Side-chain edits to a minibinder for a Thermococci RCK C-terminal domain-containing protein

The starting design is a 63-residue minibinder, two helices joined by a long loop, and how it sits on its target is uncertain. That target is an RCK C-terminal domain-containing protein from Thermococci, possibly just one domain of it.

Target sequence: MKELEEIKNCLIEMKNISSLMIDLALSSVMYNSEEIAEEVYLLEEKMDELTLKVKKLALEAAKKIEDPESMLSVIEMASINEQISDSAYEIADLILRDVKPHPIIRKIMHDVEEEIGRVTVKKDSILVGKSLRELKLPSKIGVRIIAIKRGPKYIYNPPGNEVIKEGDTLIAVGAGMDKLREIASGSESED

Starting binder: MTKVKKEFEKEFKRLLKRIDGKSLDADDKIDPNNFTKKNLKEPFKARLEALDEGLEKLEKYLQ

Predicted starting complex, target first:
Amino acid sequence: MKELEEIKNCLIEMKNISSLMIDLALSSVMYNSEEIAEEVYLLEEKMDELTLKVKKLALEAAKKIEDPESMLSVIEMASINEQISDSAYEIADLILRDVKPHPIIRKIMHDVEEEIGRVTVKKDSILVGKSLRELKLPSKIGVRIIAIKRGPKYIYNPPGNEVIKEGDTLIAVGAGMDKLREIASGSESED
Amino acid sequence: MTKVKKEFEKEFKRLLKRIDGKSLDADDKIDPNNFTKKNLKEPFKARLEALDEGLEKLEKYLQ
């Protein structure tokens, strides 16, 4: 049934988003990053959109299926995702409201050389057309990709066979973020 | 234990209580050796597992 398939796809996306929001919200505090906290804000907007869509689909499906009470489970799953995203949003909100963790927290919580950030892949970047497995970013430059933002979609914990495309925003963490930014900019910045 | 470290633990404990909606244990202190992203995600673990179980059931229903 069309509604049930769409519900499944939405709930999968919602779980990916809520999992990503937890990671980014905690990272925004750990690294004191307004940039990453803003990403949590954007994801909350997407979560709200998906929650409404799932609830509407569940109401439509309940009219057509033999056991409409089964849609209560779907609505509960949407609520769990919304609760997670609300929690992550509140964490990130501390950073966006200029409530800053004490600077010593960076020394306690992580390697002081590590950074989390976002970088957009330009068309001339050597990253374009390469899989994460081919690139070996963790061993080569000391950075790990947490997610790829591609248009309206997020690929959380991208697999090794995921191929980087022009226009992707890479959300990454590590000591090699400056090198990643350099590589992602490609030859577009050359004169 | 330094004054700065205690203030951070107090702030995070208050935040986690607000977000999770559960009272932390009276002895629940953030151990510096366990202050990692993995451990801070633990309050969400049961919810994420429930989502995985629900998605598995829905997938089987659609087969």
């Amino acid at each position: 049934m069309k509604e049930l398939e769409e519900i499944k796809n939405c709930l999968i996306e919602m779980k990916n988003i809520s999992s990503l929001m937890i990671d980014l919200a905690l990272s925004s505090v750990m690294y004191n990053s307004e940039e990453i906290a803003e990403e949590v804000y954007l994801l909350e907007e997407k979560m709200d959109e998906l929650t409404l869509k799932v609830k509407k689909l569940a109401l439509e499906a309940a009219k057509k299926i033999e056991d409409p009470e089964s849609m209560l489970s779907v609505i509960e799953m949407a609520s769990i995702n919304e609760q997670i995203s609300d929690s992550a949003y509140e964490i990130a909100d501390l950073i966006l409201r200029d409530v800053k963790p004490h600077p010593i927290i960076r020394k306690i919580m992580h390697d002081v050389e590590e950074e989390i950030g976002r970088v957009t892949v330009k068309k001339d970047s050597i990253l374009v057309g390469k899989s994460l497995r081919e690139l070996k970013l963790p061993s080569k430059i000391g950075v790990r990709i947490i997610a790829i933002k591609r248009g309206p979609k997020y690929i959380y914990n991208p697999p090794g066979n995921e191929v980087i495309k022009e226009g992707d925003t890479l959300i990454a963490v590590g000591a090699g973020m400056d090198k990643l930014r350099e590589i992602a900019s490609g030859s577009e910045s050359e004169d | 234990m330094t004054k700065v470290k205690k203030e951070f633990e107090k702030e995070f404990k208050r935040l986690l209580k607000r977000i999770d909606g559960k009272s932390l244990d009276a002895d629940d202190k953030i151990d510096p050796n366990n202050f990692t992203k993995k451990n801070l995600k633990e309050p969400f673990k049961a919810r994420l597992e429930a989502l995985d179980e629900g998605l598995e059931k829905l997938e089987k229903y659609l087969q």

None of these binders has been made or assayed; structures and binding effects alike are predictions. Each trial edits the working design, meaning the best binder so far, and is judged against it.

Trial 1. L58E puts a carboxylate in place of a leucine on the binder's second helix, whose partners are unknown while the pose is unsettled. Think of L58E as a predicted downgrade to binding. The variant cannot be placed reliably either, so contacts offer no explanation, and L58 stays.

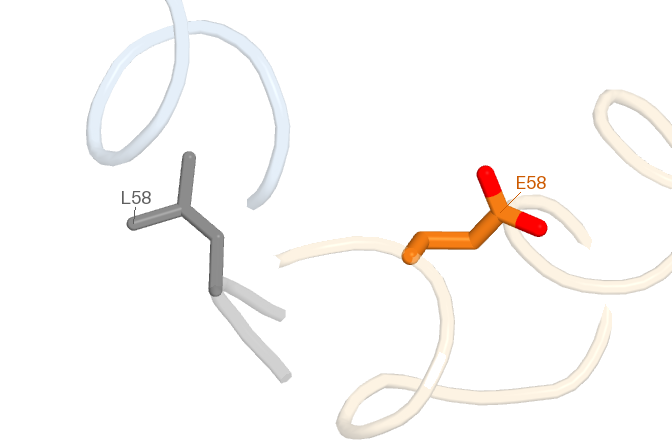
L58E with the old binder laid onto the new pose, the old side chain gray and the new one orange; target residues, blue in close-ups, are too distant to draw here. Here and below, any dashes link polar atoms that lie close in one sampled model; a bond that most other predictions lack is treated as absent in the text.

Trial 2. L51R and L55H make two second-helix leucines polar, neither having an assignable partner. For binding to the target, the pair is predicted to be harmful. The pose remains uncertain. These positions lie a turn apart, so the edits may spoil a hydrophobic stripe, though their effects cannot be separated.

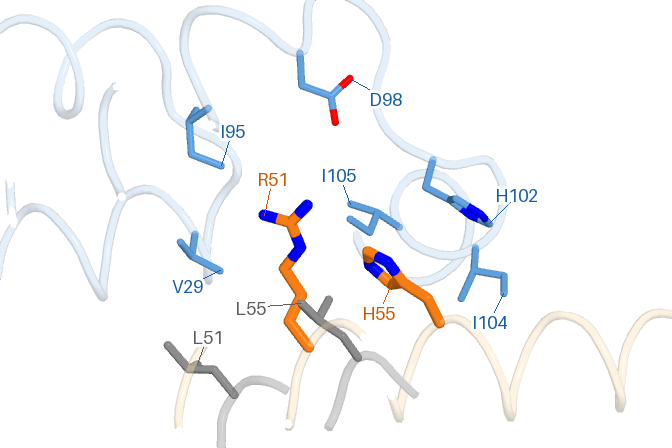
L51R and L55H, the old binder laid onto the new pose, with target V29, I95, D98, H102, I104 and I105.

Trial 3. G54I adds a branched side chain at a second-helix glycine with no known contacts. The G54I variant, set against the working design, is modelled as a weaker binder. There is still no dependable pose to say why, but added hydrophobic bulk is evidently no automatic gain.

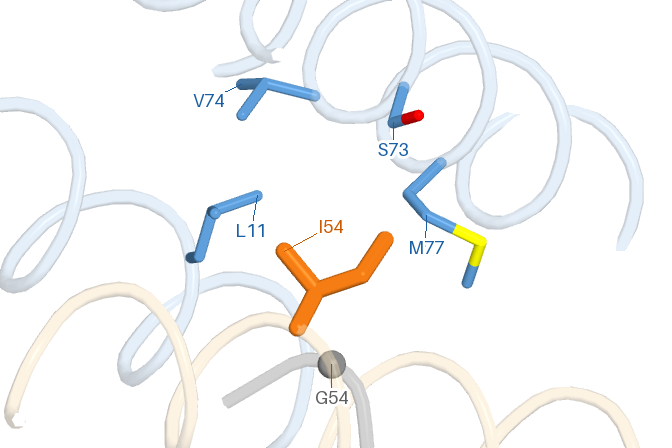
G54I with target L11, S73, V74 and M77.

Trial 4. I19Q makes a first-helix position polar, while F44V removes a ring from the second helix; neither old residue can be located on the target. Think of the pair as an expected downgrade to binding. Placement stays unclear. Both edits give up nonpolar surface, a plausible cost, and both are dropped.

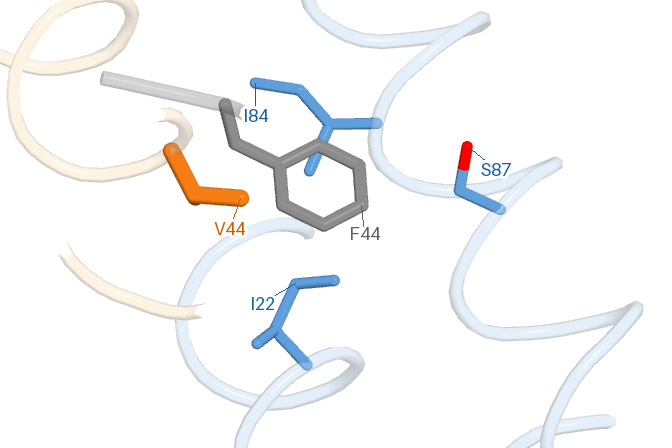
F44V with target I22, I84 and S87.

Trial 5. L40K puts a positive charge early in the second helix, where the leucine's partners are likewise undefined. For binding, the edit is computed to be harmful. Without a trustworthy pose the cause is open, and the starting sequence remains the working design.

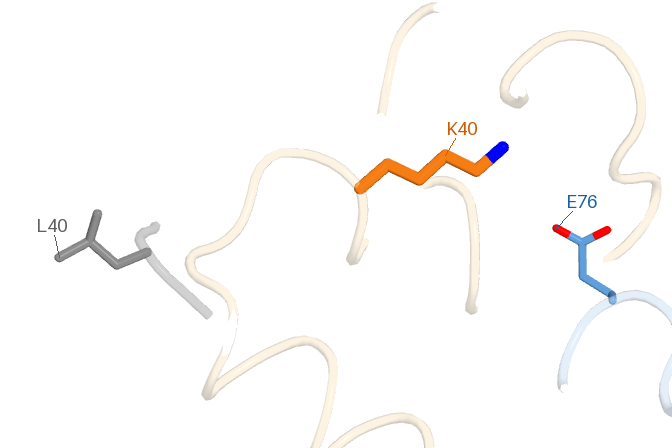
L40K, the old binder laid onto the new pose, with target E76.

Trial 6. L16Y and D20Q change first-helix residues a turn apart, neither with established contacts. Set against the working design, this variant is a stronger predicted binder, and both edits carry forward. The binder now takes a definite pose, yet neither new side chain touches the target consistently. Direct contacts therefore do not explain the gain, and neither edit can claim it alone.

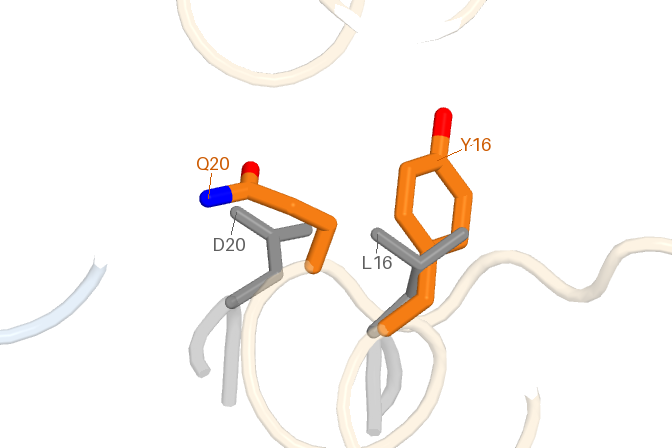
L16Y and D20Q, with no target residue near enough to draw.

Trial 7. R47P replaces a second-helix arginine that lies against target I80 and I84. Think of R47P as a predicted upgrade to binding; it joins the working design. The proline keeps the contact with I84, and binder L48 now reaches target K15. Proline usually disturbs a helix, but a compact, uncharged ring may suit this nonpolar patch better than arginine does.

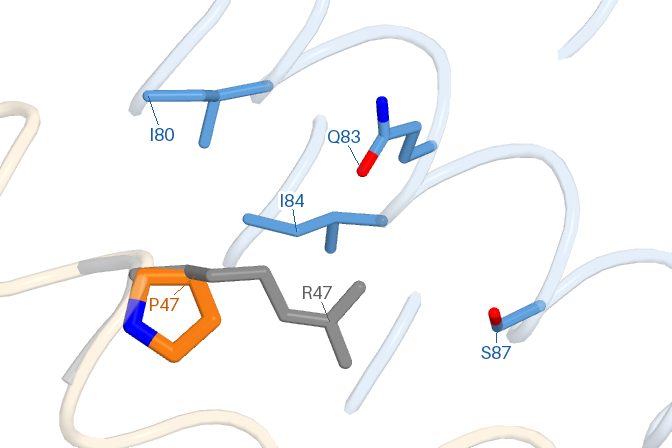
R47P with target I80, Q83, I84 and S87.

Trial 8. L62H alters the end of the second helix, where leucine rests on target L4, E5 and K8. For binding, the edit is predicted to be harmful. Histidine retains only L4, while binder P32 loses target I108 and binder L55 loses target M77. Leucine probably fits the aliphatic stems of E5 and K8 better than a polar ring, and it stays.

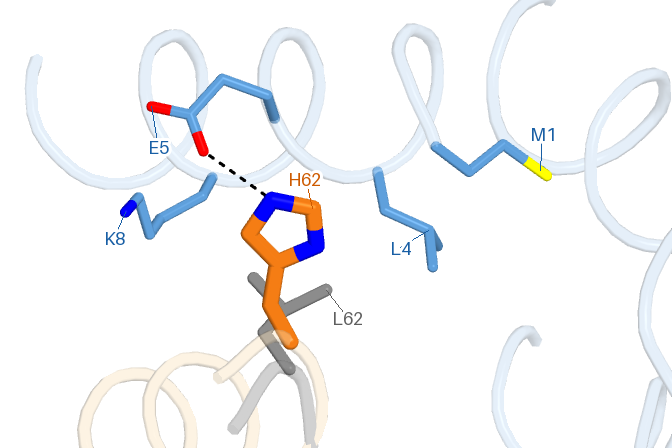
L62H with target M1, L4, E5 and K8.

Trial 9. K5E reverses the charge of a first-helix lysine touching target H102, and L51E replaces a second-helix leucine nestled among target K15, M77, I80 and N81. Against the working design, the variant is modelled as a far weaker binder. It has no reliable pose. Burying a carboxylate beside methionine and isoleucine is a likely cost, consistent with trial 2, although neither trial isolates position 51.

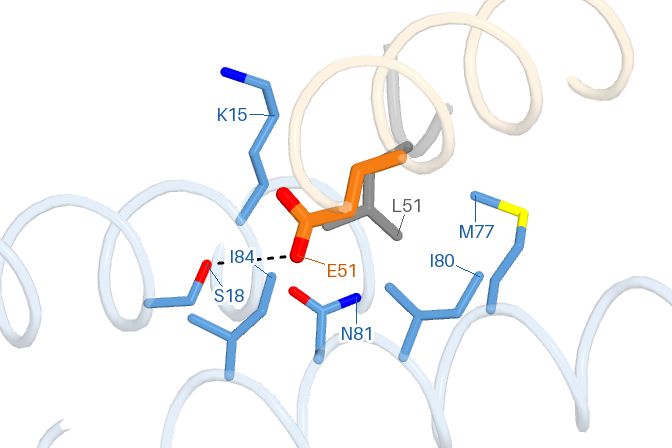
L51E with target K15, S18, M77, I80, N81 and I84.

Trial 10. F35E replaces a loop phenylalanine lying on target I105 and M109, and Y61L replaces a second-helix tyrosine lying on target L4. Think of these as a computed downgrade to binding. Glutamate finds no lasting partner, and leucine only grazes target L4 and S70. The pose shifts, taking binder F8 from target V99, K100 and P101 to L26 and I91. Both edited sites lose packing, so either could be responsible, and neither edit is kept.

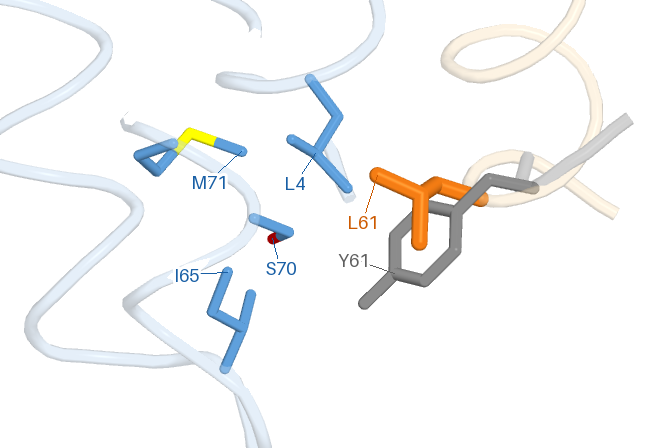
Y61L with target L4, I65, S70 and M71.

Trial 11. L15H changes a first-helix leucine that meets target E90, I91 and L94, while L58K changes a second-helix leucine alongside target K8. For binding, the combination is predicted to be very harmful. The binder can no longer be placed with confidence. Histidine may match the nonpolar I91 and L94 poorly, and lysine may repel K8. The blame cannot be divided, though trial 1 also favors leucine at 58.

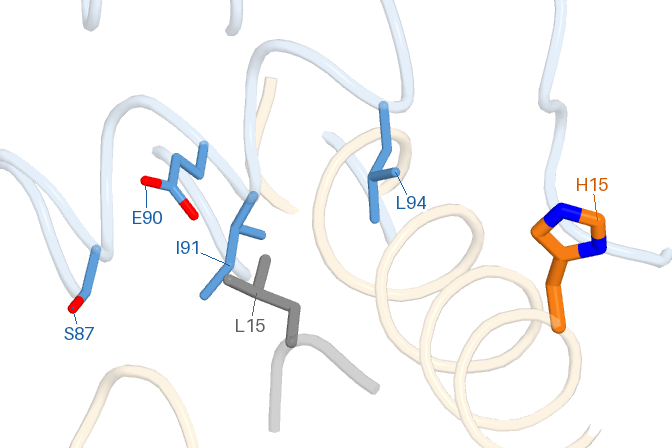
L15H, the variant laid onto the earlier design's pose, with target S87, E90, I91 and L94.

Trial 12. F35V puts a smaller hydrophobe at the loop position whose ring covers target I105 and M109. Set against the working design, the variant is expected to bind more strongly, and it takes over. Valine settles against target I104 and I108, and the pose shifts. Binder M1 gains target E76 and I80, binder K5 forms a salt bridge with E76, and binder F8 leaves target V29, V99 and K100. Read alongside trial 10, this suggests that a small nonpolar residue lets the binder reseat while holding the loop on the target.

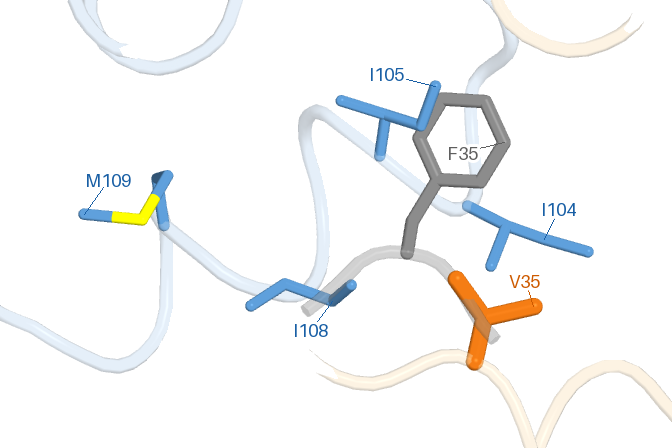
F35V with target I104, I105, I108 and M109.

Trial 13. L55K substitutes lysine for a second-helix leucine in contact with target L11, I12 and M77. Think of L55K as a large predicted downgrade to binding. The pose becomes indeterminate. Those nonpolar partners offer nothing to compensate a buried charge, which probably explains the loss and fits the setback with polar histidine here in trial 2. L55 stays.

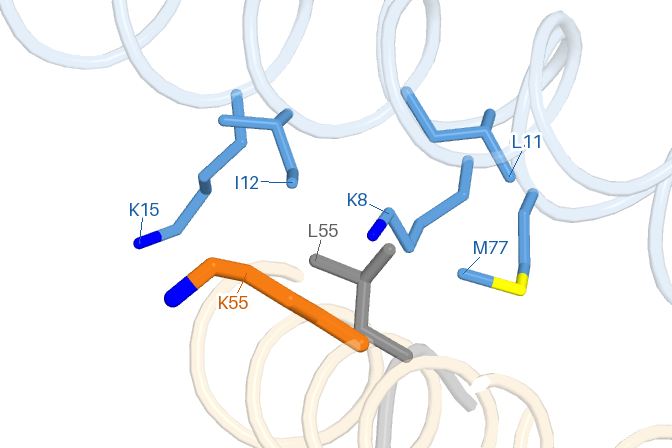
L55K with target K8, L11, I12, K15 and M77.

Trial 14. R18Y replaces a first-helix arginine that brushes target H102 and I105, and K37L replaces a second-helix lysine leaning on target M30. For binding, the pair is predicted to be beneficial, and both are kept. Tyrosine makes the same glancing contacts, whereas leucine engages target L26 as well as M30. Binder Y16 loses a hydrogen bond to target R97. The extra hydrophobic packing is a plausible reason for the gain, but neither edit is tried alone.

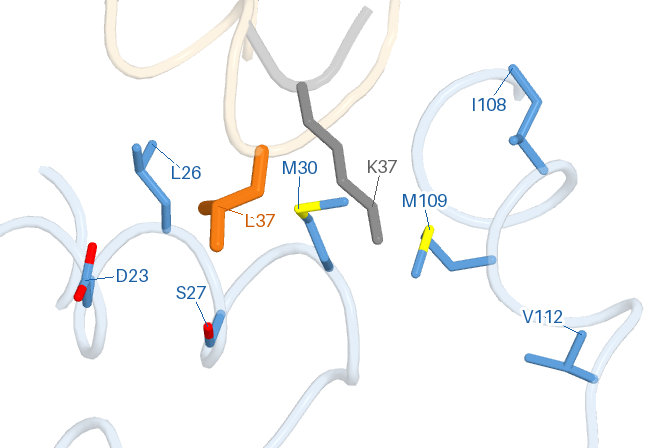
K37L with target D23, L26, S27, M30, I108, M109 and V112.

Trial 15. F12V shrinks a first-helix phenylalanine spanning target S87, E90 and I91, and A50R lengthens a second-helix alanine just within reach of target I80. Set against the working design, the variant is a roughly equivalent binder in the prediction. Valine keeps only S87, while arginine lies along I80 and forms a salt bridge with target E76. Binder Y16 regains its hydrogen bond to target R97. Gains and losses may cancel, and the working design stands.

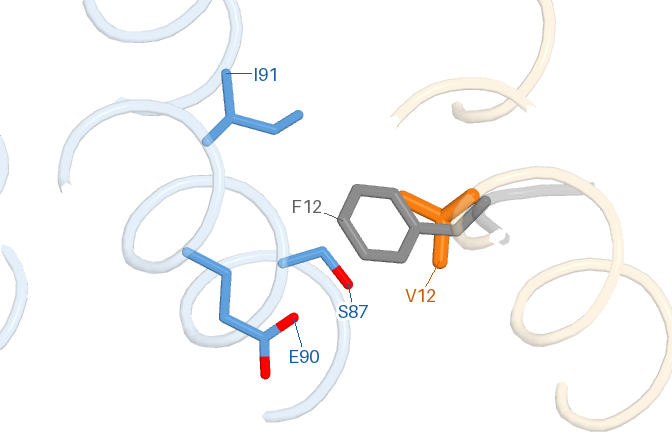
F12V with target S87, E90 and I91.

The best design overall is that of trial 14, carrying L16Y, R18Y, D20Q, F35V, K37L and R47P. It is predicted to bind far better than the start, with a confidently modelled interface.

Final binder: MTKVKKEFEKEFKRLYKYIQGKSLDADDKIDPNNVTLKNLKEPFKAPLEALDEGLEKLEKYLQ

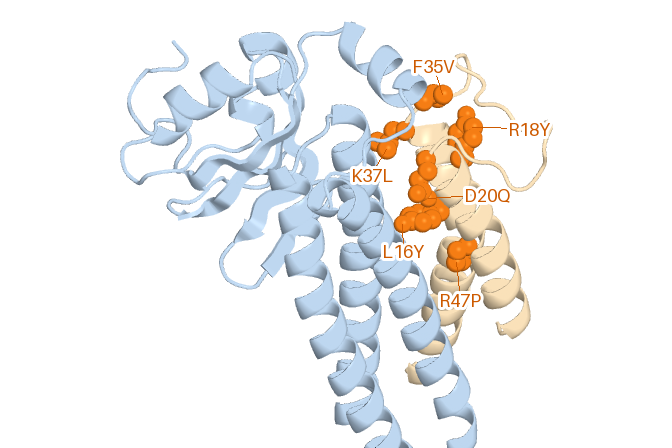
The whole final complex, target pale blue and binder pale orange, with side chains that differ from the start as orange spheres.

Against this target, the predictions favor a broad hydrophobic face edged with complementary charges. On the binder's second helix they favor leucines: L51 against target M77 and I80, L55 against L11 and I12, L58 against K8, and L62 against L4 and K8. Single edits support the last three, while the case for L51 rests on paired edits. Earlier in that helix, binder F44, L48 and the compact P47 gather around target I84, and binder L37 and L40 cover target L26 and M30.

On the first helix, the aromatic F8, F12 and Y16 follow the target helix from Q83 to L94, and binder I19 meets target V29 and I91. In the loop, valine is the best of the residues tried at 35, ending up against target I108. Modelled salt bridges join binder K5, K41, D52 and E59 to target E76, D23, K15 and K8, respectively, though none is probed alone.

The predictions mainly disfavor charged or polar replacements along the leucine stripe, and also isoleucine at binder position 54. New charge seems better tolerated beside an opposite charge, as with arginine at binder position 50 near target E76, although that edit comes paired and brings no net predicted gain.